Designing a minibinder against a DUF2642 domain-containing protein

The target is a DUF2642 domain-containing protein from Bacillales, and the sequence used may be just one domain of it.

Target sequence: MYTNPSQHQGQQGQPIHHGQHVPYGHQQGHHVIYQADGSWQPLLKQQRDHIWGTLHPHIGHTIRVTNIDGHTHEGVLAHVDGQHAYLHVNPHGHYYPGHPQQGQHRALFSQAASNQILTLVLYELLVITLLYL

Starting binder, 92 residues: SLDDVSDADVENMTFDEYERRYSAALQRVYAKLANDDPVGALAIARANIRLARRMRRKSSNPAAIDPYLRYWKLLHIATARENGLPADVPAQ

Here is the predicted structure of the unmutated complex.
């Protein structure tokens, strides 16, 4: 049975009680250095799955998204998978498929197209707006 | 080519396999465009419009395929117009 040496800077000066079944820190050569609260896993999974289901029917539609950092992006939803959405953005104009052509199709479907695909992490998305055109 | 899928393979293709093919084909289109090959990009897009239609026809849930077909058509039309190429989406 191992006991954690005293972790005492600003804490009680005693080793933690030996827990006969403490999963982390007991395995040789491995120990947990961060563990989120157990309630987070079902919430994050539910949010990811819900956002996926919301986005999937709108592949090929123009959307606006706002993420947890407050960044807002607009573009055509090219794809969504189990972890990411891929947004085709036009940083200098707001041309959207189905809009009357404005005479500027910023590199969206040209040789720079790969530089205009923004990868978004699903469970970081707070607001998704369908931009009806 | 990678986008020429036999009738037997289409009949046996799951949605998950179709989605993986869609993702891989998009990456190839974007690579063609990044290399100034819009004709190659359009060829991939046309093949995948045909594949999406075949998947839609066999599927018990064609609504699950419709978004992918929508994006392929958009990609084809916009790419063709931006590069001065014929924009007509191929028939069946």
């Amino acid at each position: 049975m191992y006991t954690n040496p005293s972790q005492h800077q600003g804490q009680q000066g005693q080793p933690i009680h030996h827990g006969q079944h403490v999963p982390y820190g007991h395995q040789q050569g491995h120990h947990v250095i961060y563990q989120a609260d157990g309630s987070w896993q079902p919430l994050l999974k539910q949010q990811r799955d819900h956002i996926w289901g919301t986005l999937h029917p709108h592949i090929g539609h123009t959307i606006r998204v706002t993420n947890i950092d407050g960044h807002t992006h607009e573009g055509v939803l090219a794809h969504v998978d189990g972890q990411h959405a891929y947004l085709h953005v036009n940083p200098h104009g707001h041309y959207y498929p189905g809009h009357p052509q404005q005479g500027q199709h910023r590199a969206l479907f040209s040789q720079a197209a790969s530089n205009q695909i923004l990868t978004l992490v699903l469970y970081e998305l707070l607001v998704i707006t369908l931009l009806y055109l | 080519s990678l986008d020429d899928v036999s009738d037997a393979d289409v009949e046996n293709m799951t949605f998950d396999e179709y989605e993986r093919r869609y993702s891989a084909a998009l990456q190839r289109v974007y690579a063609k465009l990044a290399n100034d090959d819009p004709v190659g990009a359009l060829a991939i897009a046309r093949a995948n419009i045909r594949l999406a239609r075949r998947m839609r026809r066999k599927s018990s849930n064609p609504a699950a395929i419709d978004p992918y077909l929508r994006y392929w058509k958009l990609l084809h039309i916009a790419t063709a117009r931006e590069n001065g190429l014929p924009a007509d989406v191929p028939a069946q």

The target's site combines strand residues (Gly60, His61, Val76 to His79, Tyr86, His88, Ile117), helical ones (Trp52, His56, Phe109) and loop ones (Pro57 to Ile59, Gln111). The binder faces it with helices 2 and 4. All structures here are predicted, and every effect comes from a computed assessment of the interface, with nothing measured. Each variant is built on the working design, the best so far, and compared with it.

Variant 1. S23A+L33Y+A34G+R81I alters helices 2 and 4. The binder's Ser23 and Leu33 only graze the target's His79 and Ala112, respectively, while its Ala34 and Arg81 have no steady contact. The variant is predicted to bind far worse, and no reliable pose emerges. Such faint contacts don't explain the loss, though glycine may weaken helix 2 and tyrosine may crowd its surroundings.

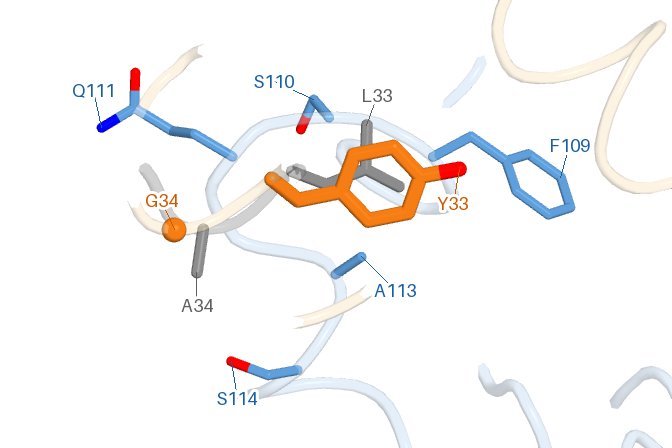
L33Y and A34G laid onto the earlier pose near the target's Phe109, Gln111 and Ser114, with old side chains gray, new ones orange and target residues blue. Each close-up shows one of several predicted models, with close polar atoms joined by dashes; the description keeps to bonds found in a majority of the models.

Variant 2. In L26P+R70T+Y71F+L75E, the binder's Leu26 brushes the target's Ala78 and His79, and its Leu75 packs against the target's Phe109. Binder Arg70 hydrogen-bonds to the target's His61 and the backbone of Pro57 and Ile59. Binder Tyr71 lies on the target's Gly60, Val76 and Ala78 and hydrogen-bonds to His88. Predicted binding is far worse, without a dependable pose. Any replacement could be responsible: proline disrupts helices, threonine lacks arginine's reach, phenylalanine lacks the hydroxyl, and glutamate puts a charge against an aromatic ring.

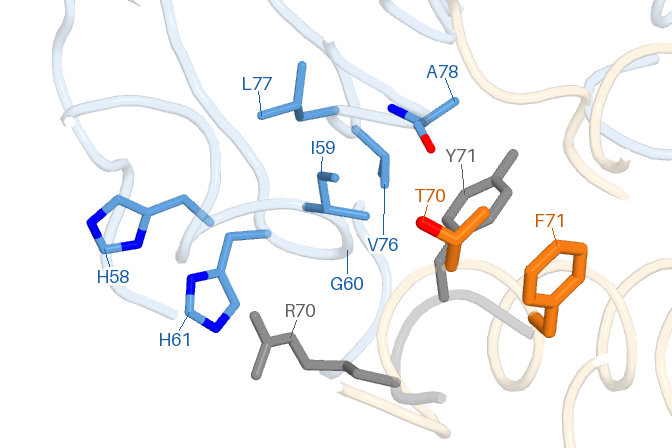
Y71F and R70T laid onto the earlier pose beside the target's Ile59, Gly60, His61 and Val76.

Variant 3. Y30N+P67D replaces binder Tyr30, which rests on the target's Ile117, and binder Pro67, which rests on the target's Pro57 and Ile59. The pair is predicted to bind far worse, and the complex cannot be placed with confidence. Both replacements offer small polar groups to nonpolar partners, a plausible cause, although their effects can't be separated.

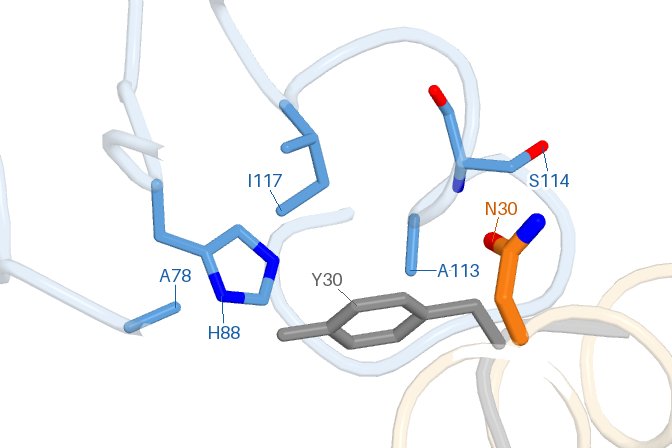
Y30N laid onto the earlier pose near the target's Ala78, His88 and Ile117.

Variant 4. F15L+E19L+Y22F+L33F lies entirely in helix 2. The binder's Phe15 and Leu33 lightly touch the target's His56 and Ala112, respectively. Its Glu19 and Tyr22 both pack against the target's His79, and Tyr22 also hydrogen-bonds to the backbone of target Ala78. The prediction is far worse binding, with no trustworthy pose. Losing the tyrosine hydroxyl is one suspect, since that bond could help align the helix on the strand.

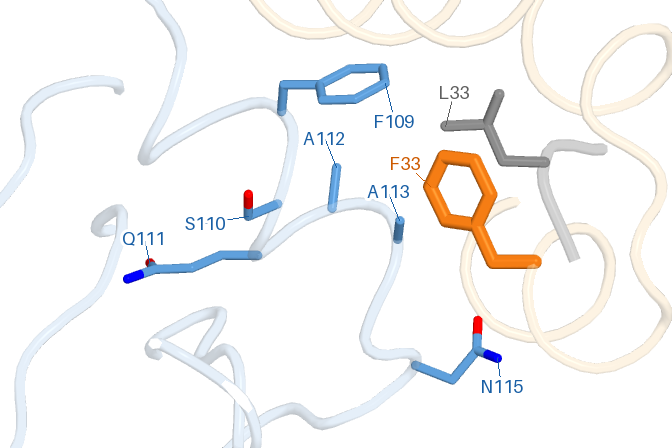
L33F near the target's Phe109, Ala112 and Asn115.

Variant 5. A34S+P67W+Y71S+L74I changes the binder's Pro67, against the target's Pro57 and Ile59, and its Tyr71, across the target's strands. Binder Leu74 skims the target's Gly60, Val76 and Pro97, and binder Ala34 has no steady partner. This variant is expected to bind far worse and has no convincing pose. Tryptophan may be too large for the proline's place, while serine would leave a gap where the tyrosine ring sits.

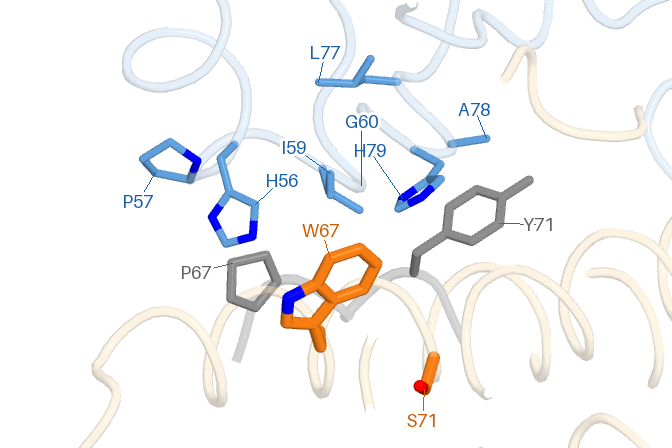
Y71S and P67W laid onto the earlier pose by the target's Pro57, Ile59, Gly60 and Ala78.

Variant 6. With F15L+Y22H+S23T+Y71L, the binder's Phe15 and Ser23 start with only faint contacts, to the target's His56 and His79. Its Tyr22 and Tyr71 hydrogen-bond to the target's Ala78 backbone and His88, respectively. Modelled binding is far worse, and the pose is unresolved. Histidine is shorter than tyrosine and leucine's side chain cannot hydrogen-bond, so both links may be lost, though neither replacement is tested alone.

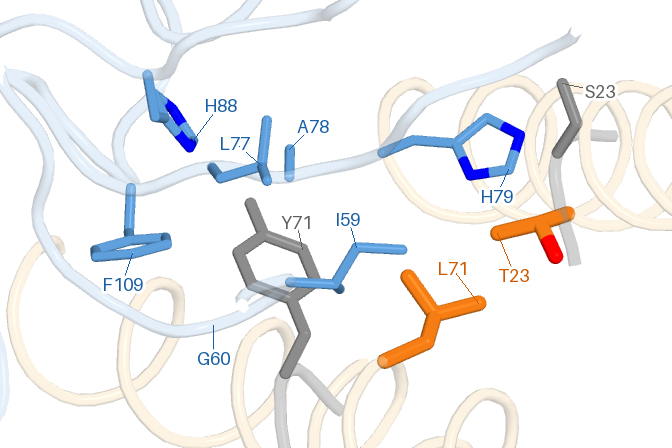
Y71L and S23T laid onto the earlier pose near the target's Gly60, Ala78, His79 and His88.

Variant 7. L75I+E82R changes binder Leu75, against the target's Phe109, and binder Glu82, loosely touching the target's Arg106, Phe109 and Ser110. It is predicted to bind far worse, with no reliable placement. The new arginine could be repelled by the target's Arg106, and isoleucine, branched close to the backbone, may fit the helix less well than leucine.

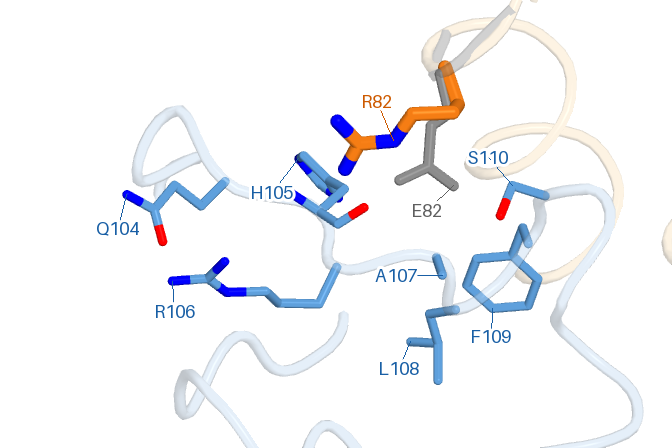
E82R laid onto the earlier pose by the target's Arg106, Phe109 and Ser110.

Variant 8. E19S shortens a helix 2 side chain that packs against the target's His79. The variant is predicted to bind better and becomes the working design. Binder Ser19 only brushes that histidine, while binder Tyr71 gains packing against the target's Phe109. Perhaps removing a long acidic side chain near the target's Asp81 relieves repulsion or crowding and lets the binder settle.

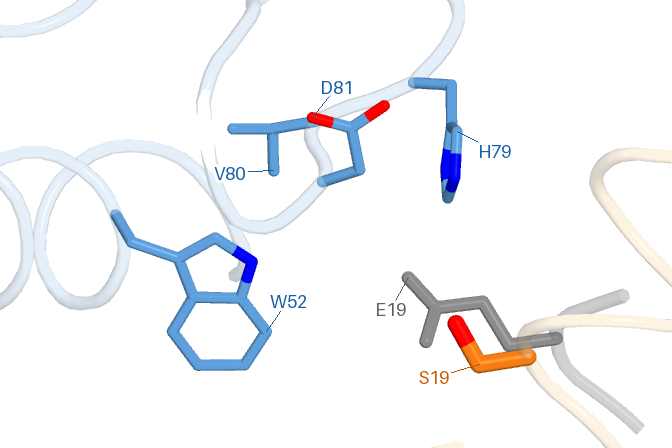
E19S near the target's Trp52, His79 and Asp81.

Variant 9. P67F+L74F+I77M+R81H is confined to helix 4. Binder Pro67 now packs against the target's His56, Pro57 and Ile59, and binder Leu74 against the target's Val76. The binder's Ile77 and Arg81 have no steady partners. Binding is predicted to be far worse, with no credible pose. The added rings may be too bulky for the helix to lie flat on the target.

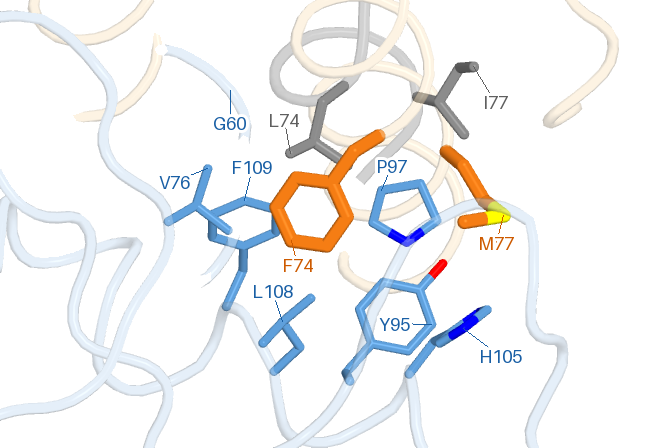
L74F and I77M near the target's Val76, Pro97, His105 and Phe109.

Variant 10. S23F replaces a helix 2 serine that just reaches the target's His79. The variant is predicted to bind far worse, and no dependable pose is found. The ring may be hard to accommodate in this particular design, but the serine's faint contact offers no firm explanation.

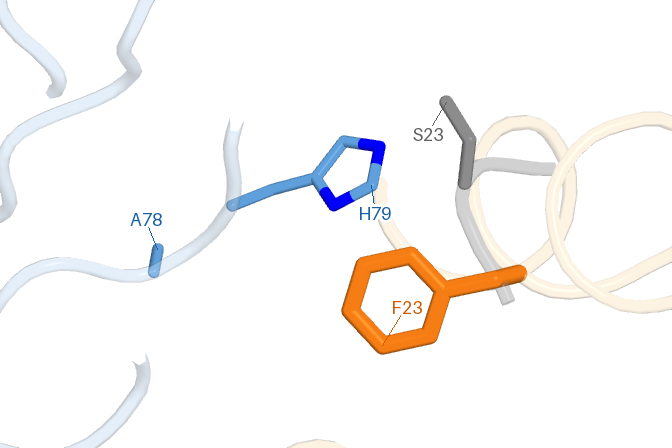
S23F laid onto the earlier pose beside the target's Ala78 and His79.

Variant 11. F15Y adds a hydroxyl to binder Phe15, which in the working design packs against the target's His56. Predicted binding is worse. Binder Tyr15 hydrogen-bonds to that histidine in place of packing, and binder Leu74 picks up the target's Pro97. The new bond may not repay the lost packing and the cost of taking a hydroxyl out of water.

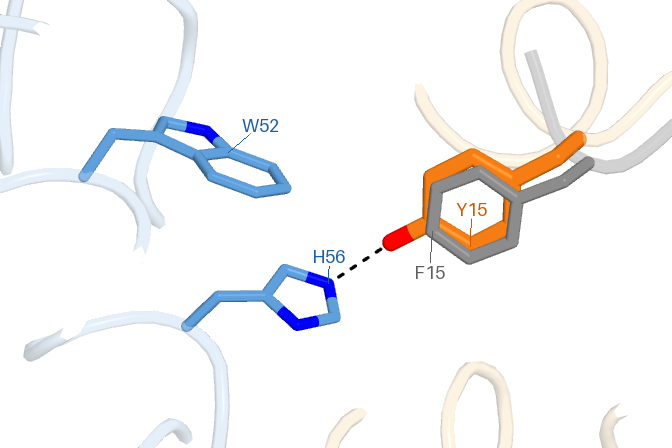
F15Y beside the target's Trp52 and His56.

Variant 12. In S23F+N61D+A64L+A78S, the binder's Ser23 and Ala64 graze the target's His79 and His56, respectively. Its Ala78 packs against the target's Phe109, and its Asn61, in a loop, has no steady contact. The combination is predicted to bind better, and all four replacements enter the working design. Binder Phe23 packs against the target's His79 and Tyr86, and the backbone of binder Leu64 hydrogen-bonds to the target's His56. Binder Ser78 touches the target's His105 and Phe109, while Asp61 stays free. Since S23F alone loses the pose, its aromatic packing apparently depends on one or more companions, and no single replacement can take the credit.

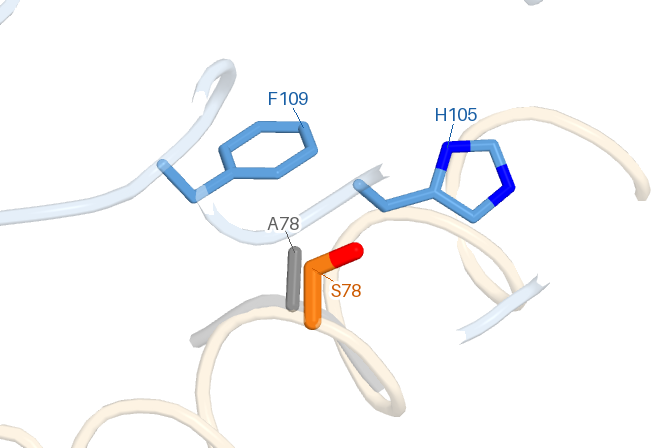
A78S beside the target's His105 and Phe109.

Variant 13. L64F changes the helix 4 leucine whose backbone hydrogen-bonds to the target's His56. The model predicts far worse binding and gives no confident arrangement. Alanine and leucine both allow a pose here, so a rigid ring probably exceeds the space available for that close backbone approach.

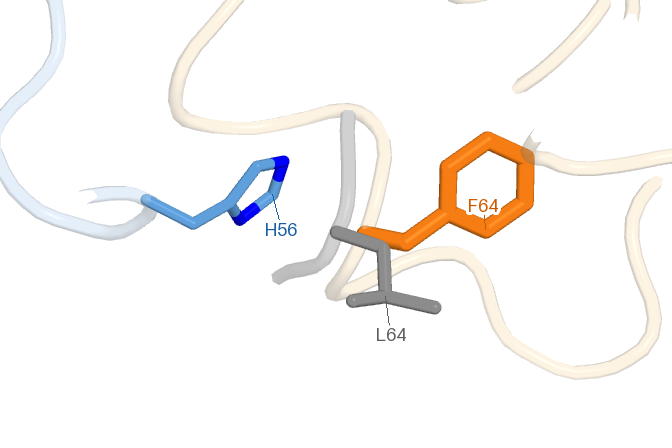
L64F next to the target's His56.

Variant 14. In L33F+P67R+R70N+L74F, the binder's Leu33 and Leu74 pack against the target's Ala112 and His105, respectively. Its Pro67 sits on the target's His56, Pro57 and Ile59, and its Arg70 bonds to the target's loop backbone and His61. The variant is predicted to bind far worse. The pose shifts, with binder Phe33 on target Asn115 and binder Phe74 on target Val76. Binder Arg67 bonds to the target's Pro57 backbone, but Asn70 holds nothing steadily. The binder also loses its Leu64 hydrogen bond and the packing of Phe15 and Tyr71 on the target's Trp52 and Ile59. Losing Arg70's network is a likely contributor.

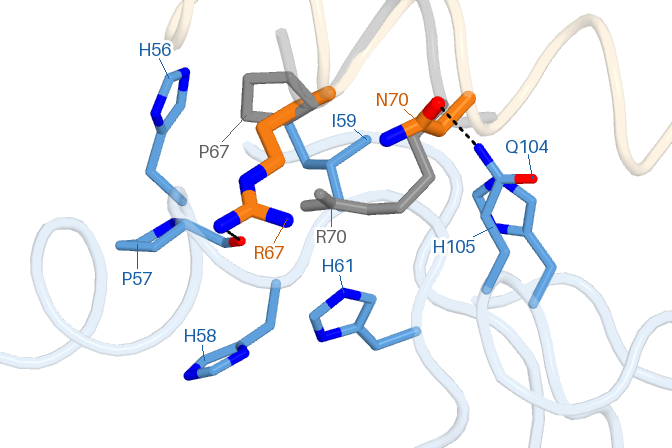
P67R and R70N by the target's His56, Pro57, Ile59 and His61.

Variant 15. W72L+L75F changes binder Trp72, which has no steady target contact, and binder Leu75, which lies against the target's Phe109. Better binding is predicted, and both replacements join the working design. Binder Phe75 packs against the target's His88, while Leu72 stays off the interface. Binder Arg70 gains packing on target Gly60, and binder Leu26 loses it on target Ala78. A flat ring may suit the histidine, and the smaller residue at 72 may make room, but the two are only tested together.

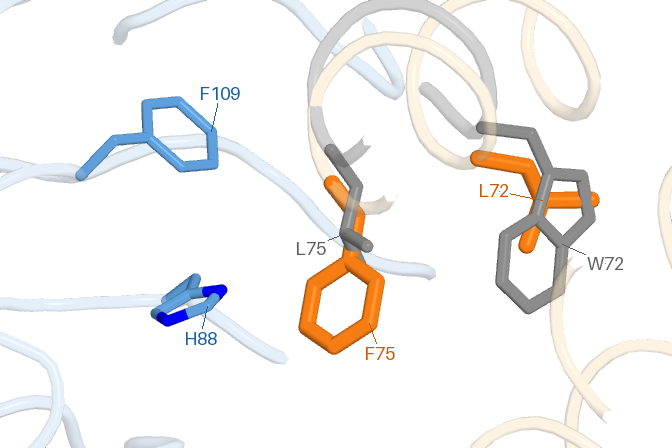
L75F and W72L near the target's His88 and Phe109.

Variant 16. E82P replaces a helix 4 glutamate that now packs against the target's Gln111. This variant is expected to bind worse. Binder Pro82 only skims the target's Arg106, although binder Tyr30 gains contact with the target's His88. Proline probably disturbs the helix, and it removes a negative charge near that arginine.

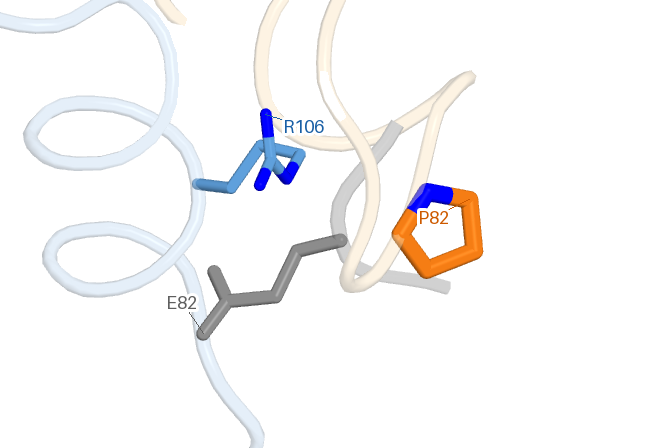
E82P near the target's Arg106, with the old binder laid onto the new pose.

Variant 17. L74T changes a helix 4 leucine that at this point only grazes the target's Gly60. Predicted binding is about the same, and the replacement is not kept. Binder Thr74 has no steady contact and the pose shifts, suggesting that this side chain contributes little here.

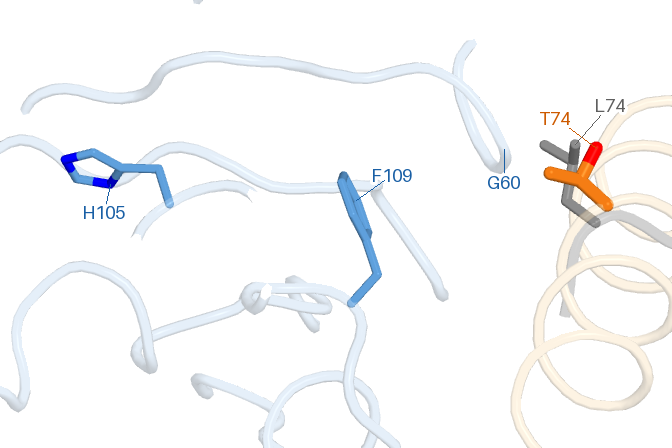
L74T near the target's Gly60, His105 and Phe109.

The best design overall is variant 15, carrying E19S+S23F+N61D+A64L+W72L+L75F+A78S. It is predicted to bind far better than the starting design, and its modelled interface is confident.

Final sequence: SLDDVSDADVENMTFDEYSRRYFAALQRVYAKLANDDPVGALAIARANIRLARRMRRKSSDPALIDPYLRYLKLFHISTARENGLPADVPAQ

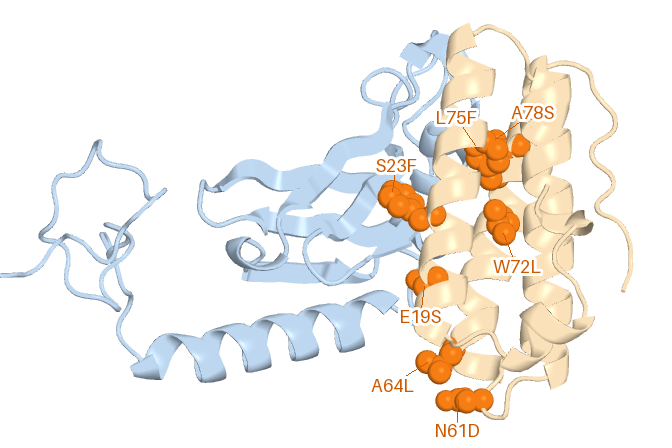
The whole final complex, with the target pale blue, the binder pale orange and side chains that differ from the start as orange spheres.

For this target, the predictions favor a helix 4 with compact Pro67 against the target's loop, long Arg70 bonding to that loop's backbone and His61, and Tyr71 covering the strands while bonding to the target's His88. Every variant changing these fares far worse, though always with other replacements present. The target's His56 takes hydrogen bonds from binder Tyr68 and the backbone of binder Leu64. Further along, the binder's Phe75, Ser78 and Glu82 meet the target's His88, Phe109 and Gln111, respectively.

On helix 2, the predictions favor plain Phe15 against the target's Trp52 and His56, a small serine at 19, Tyr22 bonding to the target's Ala78 backbone, and Tyr30 on the target's Ile117. Binder Phe23 suits the target's His79 and Tyr86, but only with accompanying changes, and binder position 74 tolerates threonine. They argue against tyrosine at binder position 15, phenylalanine at 64 and proline at 82. On less direct evidence, they also discourage bulk or charge at 67 and shortening Arg70 or the interface tyrosines.